Engineering an antibody Fv against a bacterial GNAT family N-acetyltransferase

An aspartate in a loop of the target, a bacterial GNAT family N-acetyltransferase, lay where the antibody's heavy chain (HC) and light chain (LC) met. Every structure described here, and every gain, loss or lack of effect, was computed rather than measured.

Target sequence: MEIAYSFDRIPTAQQIIELYNAAGLPRPTHDEKRIQQMYENSNLVVTAWVGEQLVGVSRCITDWVWSCYLADLAVSPDHKTTGIGKRLIELTKEKVGEQTMILLLSVPTAMEYYPKVGFSKENRSFIIHREK

Starting Fv: VH: QVQLVQSGAEVKKPGASVKVSCKAFGYTFTSYGIHWVRQAPGQGLEWVGWIDPNSGLTRYAQKFQGRVTMTRDTSISTAYMELSRLRSDDTAVYYCARSDPDVQEGLDSWGQGTMVTVSS VL: DIQMTQSPSSVSASVGDRVTIACQASQYIGSFLNWYQQRPGKAPQLLIYKASNLHSGVPSRFSGSGSGTDFTLTINSLQPEDFATYYCQQSLTNLRTFGGGTKLEIK

Here is the predicted structure of the unmutated complex.
């Protein structure tokens, strides 16, 4: 099956929730309005599709010239070995350009993944945790 | 065959609203973005905004924020642009156009245009 | 918004000439720039996407180049049907701003 990538085709909240739950990405998927707002307030979303099925997504907030926060990266477990995650990262990097860093917080189970696709571990981060 | 067919010309008075439709043929409507672009007589192209028919998400040029609303009805493969509080300088041809991921979101198919004339 | 500046605003040329049209972005946009042709009385048509890729059916006399902030559209061996107005458009952000256009007149 051929995988189509898009910058202008955005998933519905229901499609996002289904993908996040299948991928095990710990996001508030029982709060559809919050999921919708997360996408409404993101300015770089790269999506991957097989026909009408959402199979991957990269959701970012960026200024286009210095910083890009990669907030969510999710790939359908049925397509994990097809390189969708790496391609989403490549398209994100191409879009934000050479002048822009891409920063993320890895879930614990992906700590070994991100170095394999070009990320360096960053030890200068500080966080104020969400309370909800 | 990909085709976008727009509603007919409109003549409006200042202060009124106009709603232009754009019906899509020959492709899966929800898989492609719809952009709206206007052109005043003798002038260049001006981007008005965009709607993703799949999610309903919209983005508008700052100039039109608060006056434009873009919607769609996926059951009839139709996008809409409504512009309110019309002024004489809103007189233009309004185009809808489809963005295509195969050409890096280029606007590869355009409607025929809808002339909106705003006069007292 | 990213501002797009085209120059010249118009140009007159003869059949067979080489014509170059410039487009400058107010900020870095990488290669995310498209070119459109609009013939009189017609809707615009996509010519070039992502700075340098010819859209299907576009004659090879058209070419695009540039990256970052400075871009050019070149027409080699100008033909009568190339009488039109040409627009650049940034496609980096969701706010797809157009340049002011360049009207090409055939002598």
């Amino acid at each position: 099956m051929e995988i189509a990538y898009s910058f202008d085709r955005i998933p519905t909240a229901q499609q996002i929730i289904e993908l996040y739950n299948a991928a095990g990405l710990p996001r508030p998927t029982h709060d559809e309005k919050r999921i919708q707002q997360m996408y409404e307030n993101s300015n770089l979303v790269v999506t991957a599709w097989v026909g009408e099925q959402l199979v991957g997504v990269s959701r970012c907030i960026t200024d286009w010239v210095w910083s890009c926060y990669l907030a969510d990266l999710a790939v359908s477990p049925d397509h994990k070995t097809t390189g969708i995650g790496k391609r989403l990262i490549e398209l994100t990097k191409e879009k934000v350009g050479e002048q822009t860093m891409i920063l993320l917080l890895s879930v614990p189970t992906a700590m070994e993944y991100y170095p394999k696709v070009g990320f360096s571990k960053e030890n200068r981060s500080f966080i104020i945790h969400r309370e909800k | 065959q990909v085709q976008l067919v727009q509603s007919g010309a409109e003549v409006k008075k200042p202060g009124a609203s106009v709603k232009v439709s754009c019906k899509a043929f020959g492709y899966t409507f929800t898989s492609y973005g719809i952009h709206w672009v206007r052109q005043a007589p003798g002038q260049g192209l001006e981007w008005v905004g965009w709607i993703d028919p799949n999610s309903g998400l919209t983005r508008y040029a700052q100039k039109f924020q608060g006056r434009v609303t873009m919607t769609r009805d996926t059951s009839i493969s139709t996008a809409y642009m409504e512009l309110s509080r019309l002024r004489s300088d809103d007189t233009a041809v309004y185009y809808c156009a489809r963005s295509d991921p195969d050409v890096q979101e280029g606007l590869d198919s355009w409607g025929q245009g809808t002339m909106v004339t705003v006069s007292s | 918004d990213i501002q797009m500046t085209q120059s010249p605003s118009s140009v007159s040329a003869s059949v067979g000439d080489r014509v170059t049209i410039a487009c400058q972005a107010s900020q870095y946009i990488g290669s995310f720039l498209n070119w459109y042709q609009q013939r009189p009385g017609k809707a615009p048509q996509l010519l070039i996407y992502k700075a340098s890729n010819l859209h299907s059916g576009v004659p090879s006399r058209f070419s695009g180049s540039g990256s970052g902030t400075d871009f050019t559209l070149t027409i080699n061996s100008l033909q009568p049907e190339d009488f039109a107005t040409y627009y650049c458009q940034q496609s980096l952000t969701n706010l797809r701003t157009f340049g002011g256009g360049t009207k090409l007149e055939i002598k």

Numbering is sequential along each chain, not by an antibody scheme, and residues without an HC or LC label belong to the target. The aspartate, Asp8, formed hydrogen bonds with HC His35 and HC Ser99 and a salt bridge with LC Arg96. The HC covered Ser6 through Ile10, while the LC lay against Trp64 and the helical residues Glu94 and Lys95. Each candidate was made from the incumbent, the best design so far, and compared with it.

The first candidate combined HC T30I and HC G106A. The threonine only grazed Arg9 and Glu52, and the glycine had no lasting target contact. Predicted binding was improved, and both changes were carried forward. Neither new side chain added contacts, but HC Glu105 gained a hydrogen bond to the Asp8 backbone. The alanine may have steadied CDR-H3, although neither change was tested alone.

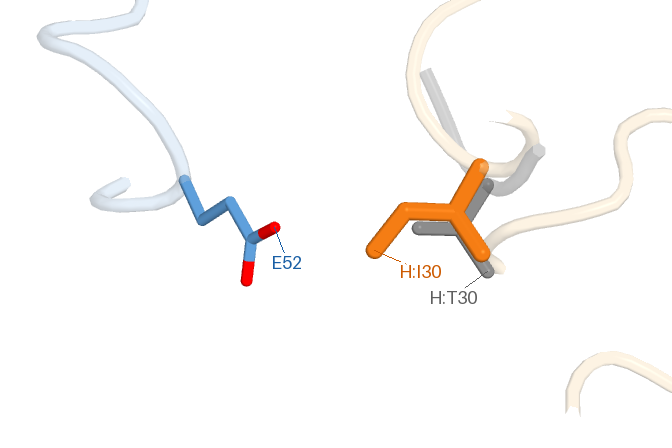
HC T30I is shown near Glu52, with the old side chain gray, the new one orange and the target residue blue. Each close-up shows one of several predicted models, with close polar atoms joined by dashes; only those that persist from model to model count as bonds in the text.

LC F32R replaced a CDR-L1 phenylalanine that rested against Glu94 and Lys95. Computed binding went down sharply, and the complex could not be modelled reliably. Arginine might have paired with Glu94, but it probably cost more by removing aromatic packing and bringing positive charge near Lys95.

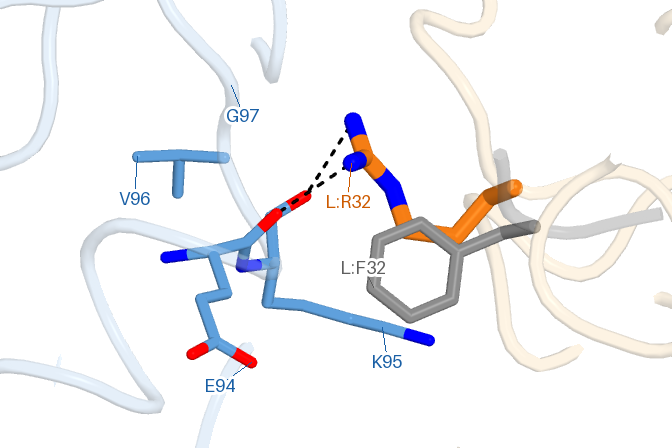
LC F32R is shown with target Glu94, Lys95, Val96 and Gly97.

HC P101Y and LC T93Y altered both CDR3 loops, where the proline touched Ser6 and the threonine touched Trp64. This candidate ranked far worse and had no dependable placement on the target. One or both tyrosines may have been too bulky, and losing proline may have loosened CDR-H3.

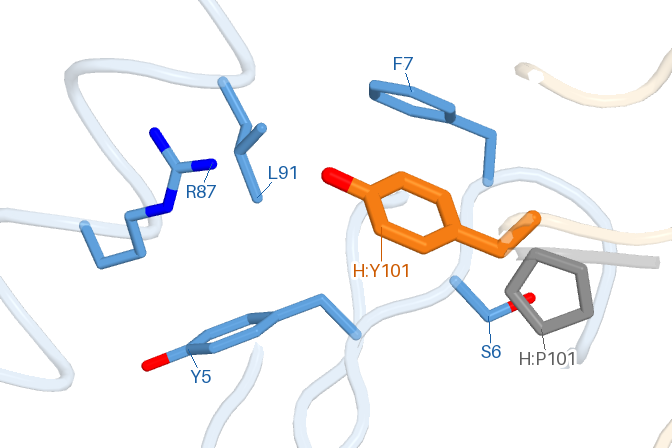
HC P101Y is shown with target Tyr5, Ser6, Phe7, Arg87 and Leu91.

LC F32W returned to the phenylalanine beside Glu94 and Lys95. The change was predicted to strengthen binding and entered the incumbent. Tryptophan kept the old packing, reached Phe7, and hydrogen-bonded to the backbone of Glu94 and Lys95. Indole probably suited this spot because it offers both a broad aromatic face and an NH donor.

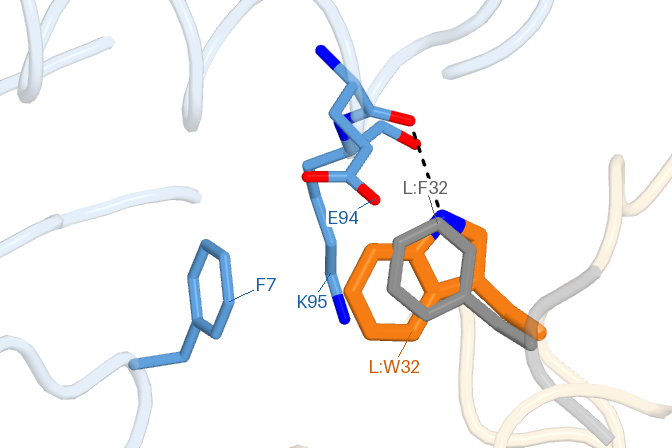
LC F32W is shown with target Phe7, Glu94 and Lys95.

HC S55L and HC S99K replaced serines that, respectively, lay against Ile10 and hydrogen-bonded to Asp8. Predicted binding was greatly reduced. Leucine touched Ile10 and Thr12, but lysine merely pressed against Asp8 without a salt bridge. Although HC Val103 gained packing, HC Asp52 lost its bond to the Ile10 backbone and HC Asn54 its bond to Gln15. The larger residues probably displaced a closely fitted polar network.

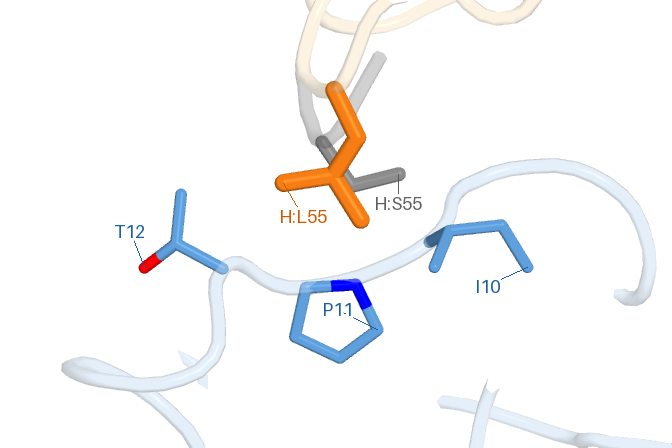
HC S55L is shown with target Ile10, Pro11 and Thr12.

HC R59G came with LC N94P. The arginine bonded to the backbone of Glu40 and Ser42, while the asparagine touched Asn43 and bonded to its backbone. The pair ranked worse. Glycine made no stable contact, proline leaned on Trp64 instead, and HC Trp50 came away from Ile10. Neither replacement has a side-chain donor, which plausibly explained the decline.

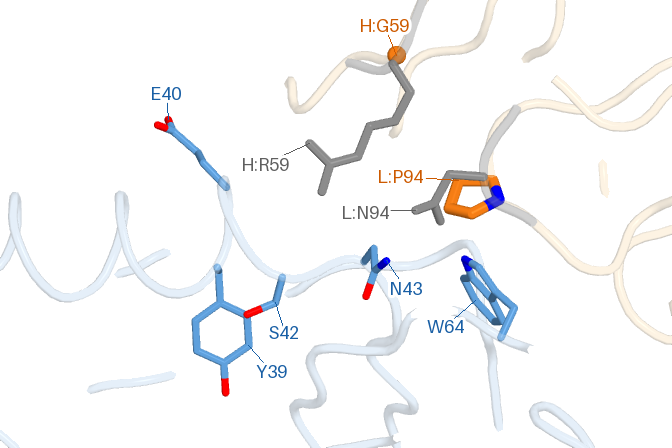
LC N94P and HC R59G are shown with target Glu40, Ser42, Asn43 and Trp64.

HC N54F changed a CDR-H2 asparagine that hydrogen-bonded to Gln15 and the Ile10 backbone. Computed binding went down steeply. Phenylalanine lay against Gln15 and Glu52 but could form neither bond. HC Ser55 picked up the Ile10 backbone, yet HC Ser31 lost its hold on Arg9. Added nonpolar surface seemed a poor substitute for the amide.

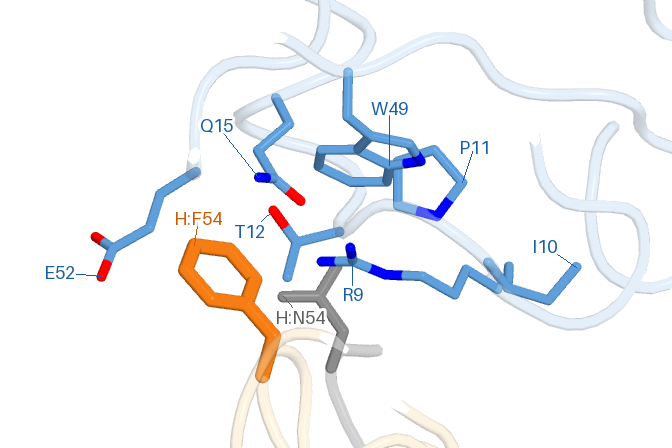
HC N54F is shown with target Arg9, Ile10, Gln15, Trp49 and Glu52.

LC L92W enlarged a CDR-L3 leucine that touched Trp64 and bonded to Lys95 through its own backbone. It was predicted to weaken binding. Tryptophan preserved those contacts and added a bond to the Lys95 backbone, but LC Trp32 lost its own bond there, and packing on Gln99 and Asn43 disappeared. The large ring apparently fitted at its neighbors' expense.

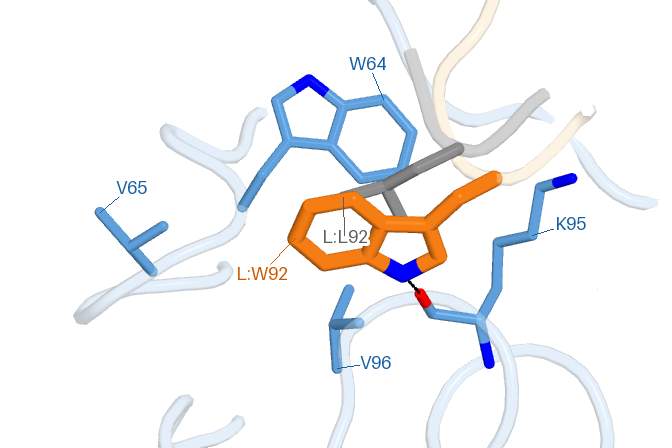
LC L92W is shown with target Trp64, Val65, Lys95 and Val96.

LC W32Y exchanged the tryptophan that spanned Phe7, Glu94 and Lys95. The candidate ranked worse, so tryptophan stayed. Tyrosine still lay along the helix and hydrogen-bonded to Glu94, but it lacked the Phe7 contact and the backbone bonds. This suggested that the reach and donor geometry of indole mattered beyond aromatic character alone.

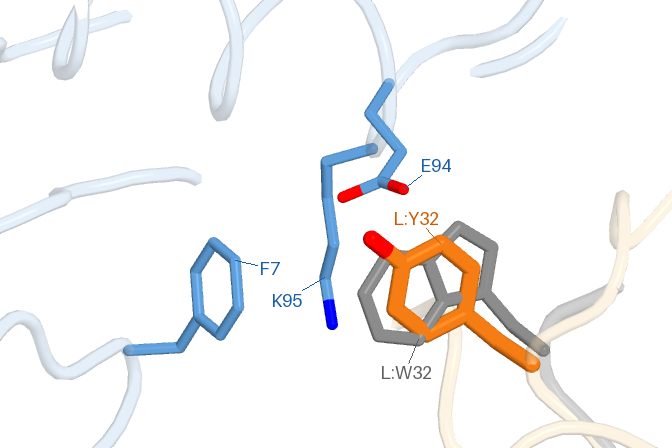
LC W32Y is shown with target Phe7, Glu94 and Lys95.

HC Q104E put a charge on a CDR-H3 residue that only brushed Phe7. Predicted binding was essentially unchanged, and the incumbent was retained. The glutamate sat near the similarly charged Glu94, where water may have screened the repulsion.

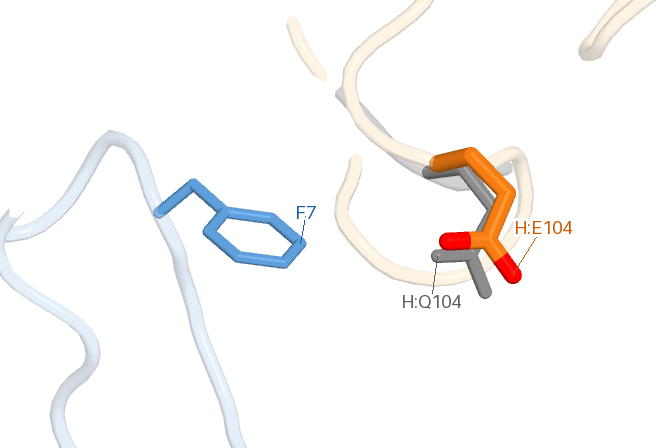
HC Q104E is shown with target Phe7.

HC S31Q and HC G33Y both fell in CDR-H1. The serine touched and hydrogen-bonded to Arg9, while the glycine lay just within reach of Asp8. This candidate ranked far worse, and no trustworthy bound arrangement emerged. A tyrosine in place of glycine could have crowded Asp8, though the glutamine may also have contributed.

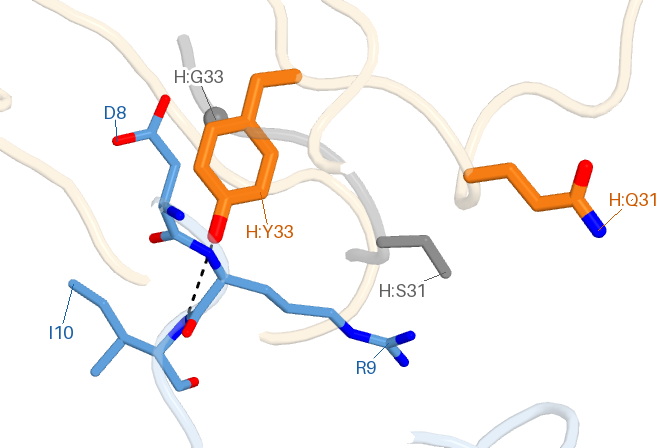
HC G33Y and HC S31Q are shown with target Asp8, Arg9 and Ile10.

HC N54F was then paired with HC E105H. The asparagine bonded to Ile10 and Gln15; the glutamate bonded to Ser6 and the backbone of Phe7 and Asp8, close to the negative charge of Asp8. Predicted binding was again much reduced. Histidine removed that repulsion but lacked the Asp8 backbone bond, while phenylalanine traded hydrogen bonds for packing against Gln15, Trp49 and Glu52. Since HC N54F alone had ranked far worse, the histidine's effect remained uncertain.

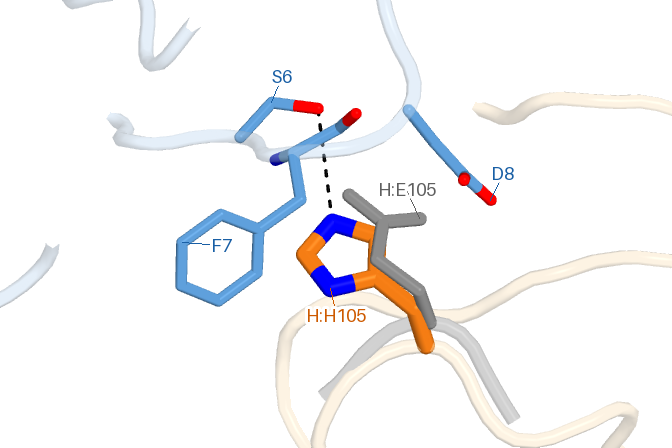
HC E105H is shown with target Ser6, Phe7 and Asp8.

HC L57Y and LC S91Y replaced a leucine lying against Ile10 and Glu40 and a serine whose backbone bonded to Lys95. Computed binding went down. Both tyrosines reproduced the old contacts, and only the packing of LC Asn94 against Asn43 was lost, so the contacts offered little explanation.

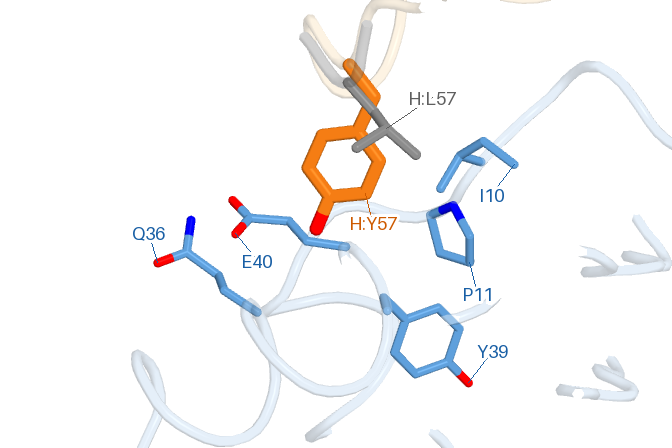
HC L57Y is shown with target Ile10, Pro11, Gln36, Tyr39 and Glu40.

HC L57D changed the same leucine, together with LC Y28W at a tyrosine that hydrogen-bonded to Glu98 and touched Glu98 and Gln99. The candidate ranked far worse, and its position on the target was uncertain. Aspartate would be a poor neighbor for nonpolar Ile10 and acidic Glu40, and tryptophan lacks the tyrosine hydroxyl, so either could have been responsible.

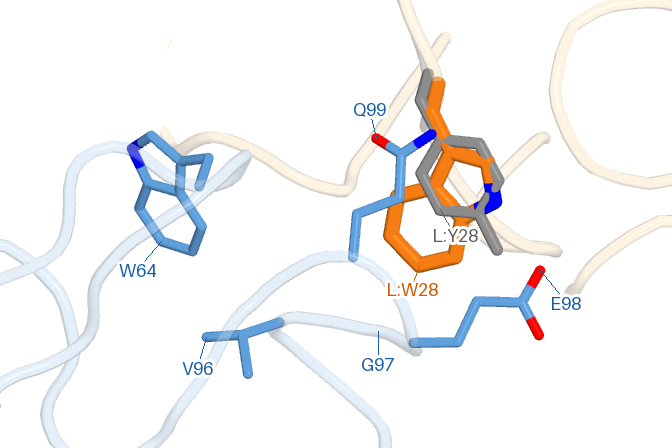
LC Y28W, overlaid on the earlier design's pose, is shown with target Trp64, Glu98 and Gln99.

HC S31R and HC R59K altered the serine on Arg9 and the arginine bridging the backbone of Glu40 and Ser42. Together they were predicted to weaken binding greatly. The new arginine formed a salt bridge with Glu52 but brought positive charge close to Arg9. Lysine kept the Glu40 bond and missed Ser42. Repulsion and the loss of the broad guanidinium donor may have outweighed the new ion pair.

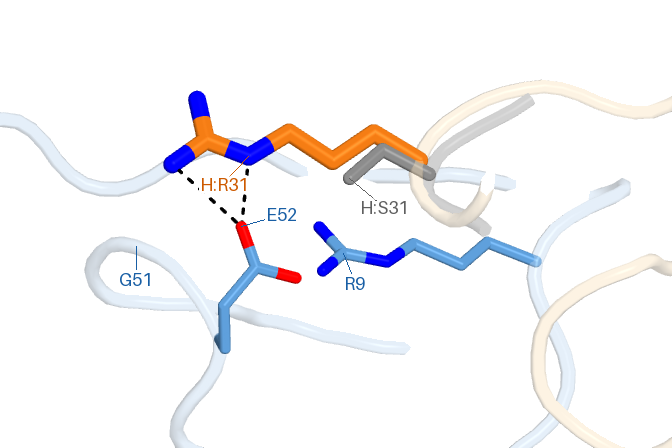
HC S31R is shown with target Arg9, Gly51 and Glu52.

HC S55G and HC E105D shortened the serine on Ile10 and the glutamate running along Ser6, Phe7 and Asp8. Computed binding went down by a wide margin. Glycine scarcely reached Ile10 and Thr12, while aspartate kept the hydrogen bonds and the repulsion from Asp8 but no longer packed against Phe7. LC Trp32 also lost its Lys95 backbone bond, suggesting a looser fit overall.

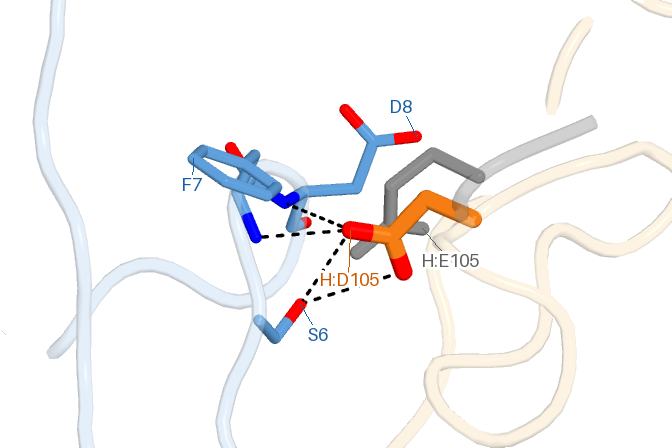
HC E105D is shown with target Ser6, Phe7 and Asp8.

HC D52S and HC D100N each removed a negative charge. The first aspartate touched Arg9 and Ile10 and bonded to the Ile10 backbone; the second had no persistent contact. Computed binding went up, and this candidate became the incumbent. Serine bonded to the backbone of both Asp8 and Ile10. HC Ser55 swapped its packing on Ile10 for a bond to that residue's backbone, and the HC Ile30 backbone bonded to Arg9 as HC Ser31 lost its bond there. The smaller residue may have let the loops settle, and less negative charge may have suited Asp8, but the two changes were not separated.

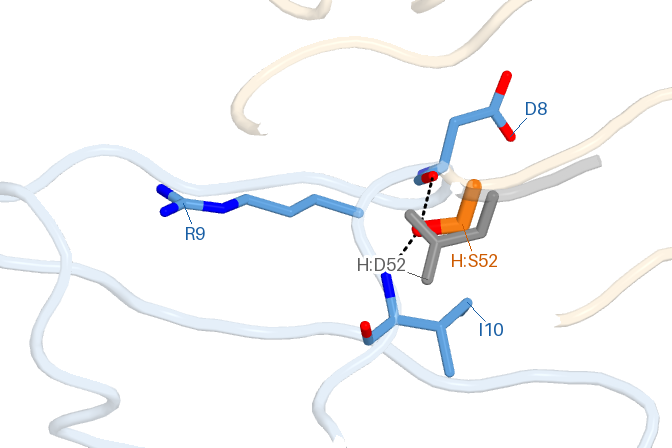
HC D52S is shown with target Asp8, Arg9 and Ile10.

The best design overall carried HC T30I, HC D52S, HC D100N, HC G106A and LC F32W. It ranked far better than the start, and its interface was predicted with confidence.

Final Fv: VH: QVQLVQSGAEVKKPGASVKVSCKAFGYTFISYGIHWVRQAPGQGLEWVGWISPNSGLTRYAQKFQGRVTMTRDTSISTAYMELSRLRSDDTAVYYCARSNPDVQEALDSWGQGTMVTVSS VL: DIQMTQSPSSVSASVGDRVTIACQASQYIGSWLNWYQQRPGKAPQLLIYKASNLHSGVPSRFSGSGSGTDFTLTINSLQPEDFATYYCQQSLTNLRTFGGGTKLEIK

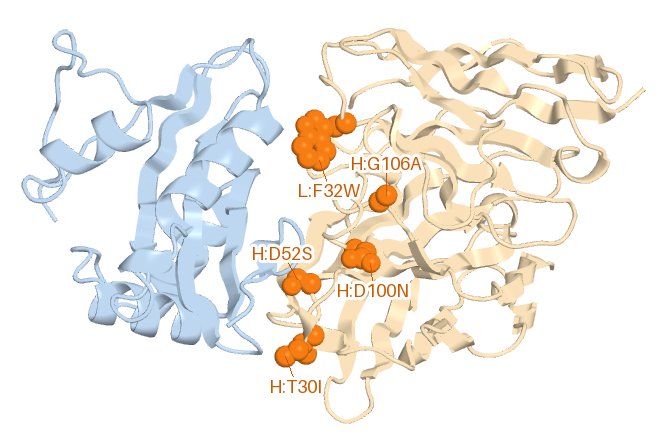
The final complex is shown with the target pale blue, the binder pale orange and the changed side chains as orange spheres.

The predictions favored a binder that followed the target loop from Ser6 to Ile10 with closely fitted hydrogen bonds. Asp8 was held by HC His35, HC Ser99 and LC Arg96, with HC Trp50 packed alongside. Compact, neutral polar residues suited HC positions 52, 54 and 55, and the evidence was most direct for HC Asn54. Paired changes also argued, less firmly, for keeping the nonpolar HC Leu57, the backbone-bridging HC Arg59 and the long reach of HC Glu105.

On the LC, the clearest predicted preference was for tryptophan at position 32, joining Phe7 to the helix at Glu94 and Lys95, while leucine suited LC position 92 better than tryptophan. The predictions disfavored replacing that aromatic contact with a positive charge, trading fitted hydrogen bonds for bulky rings, and crowding the CDR3 loops. Candidates that added long basic side chains near Asp8 or Arg9 also ranked far worse, even with an acidic partner nearby.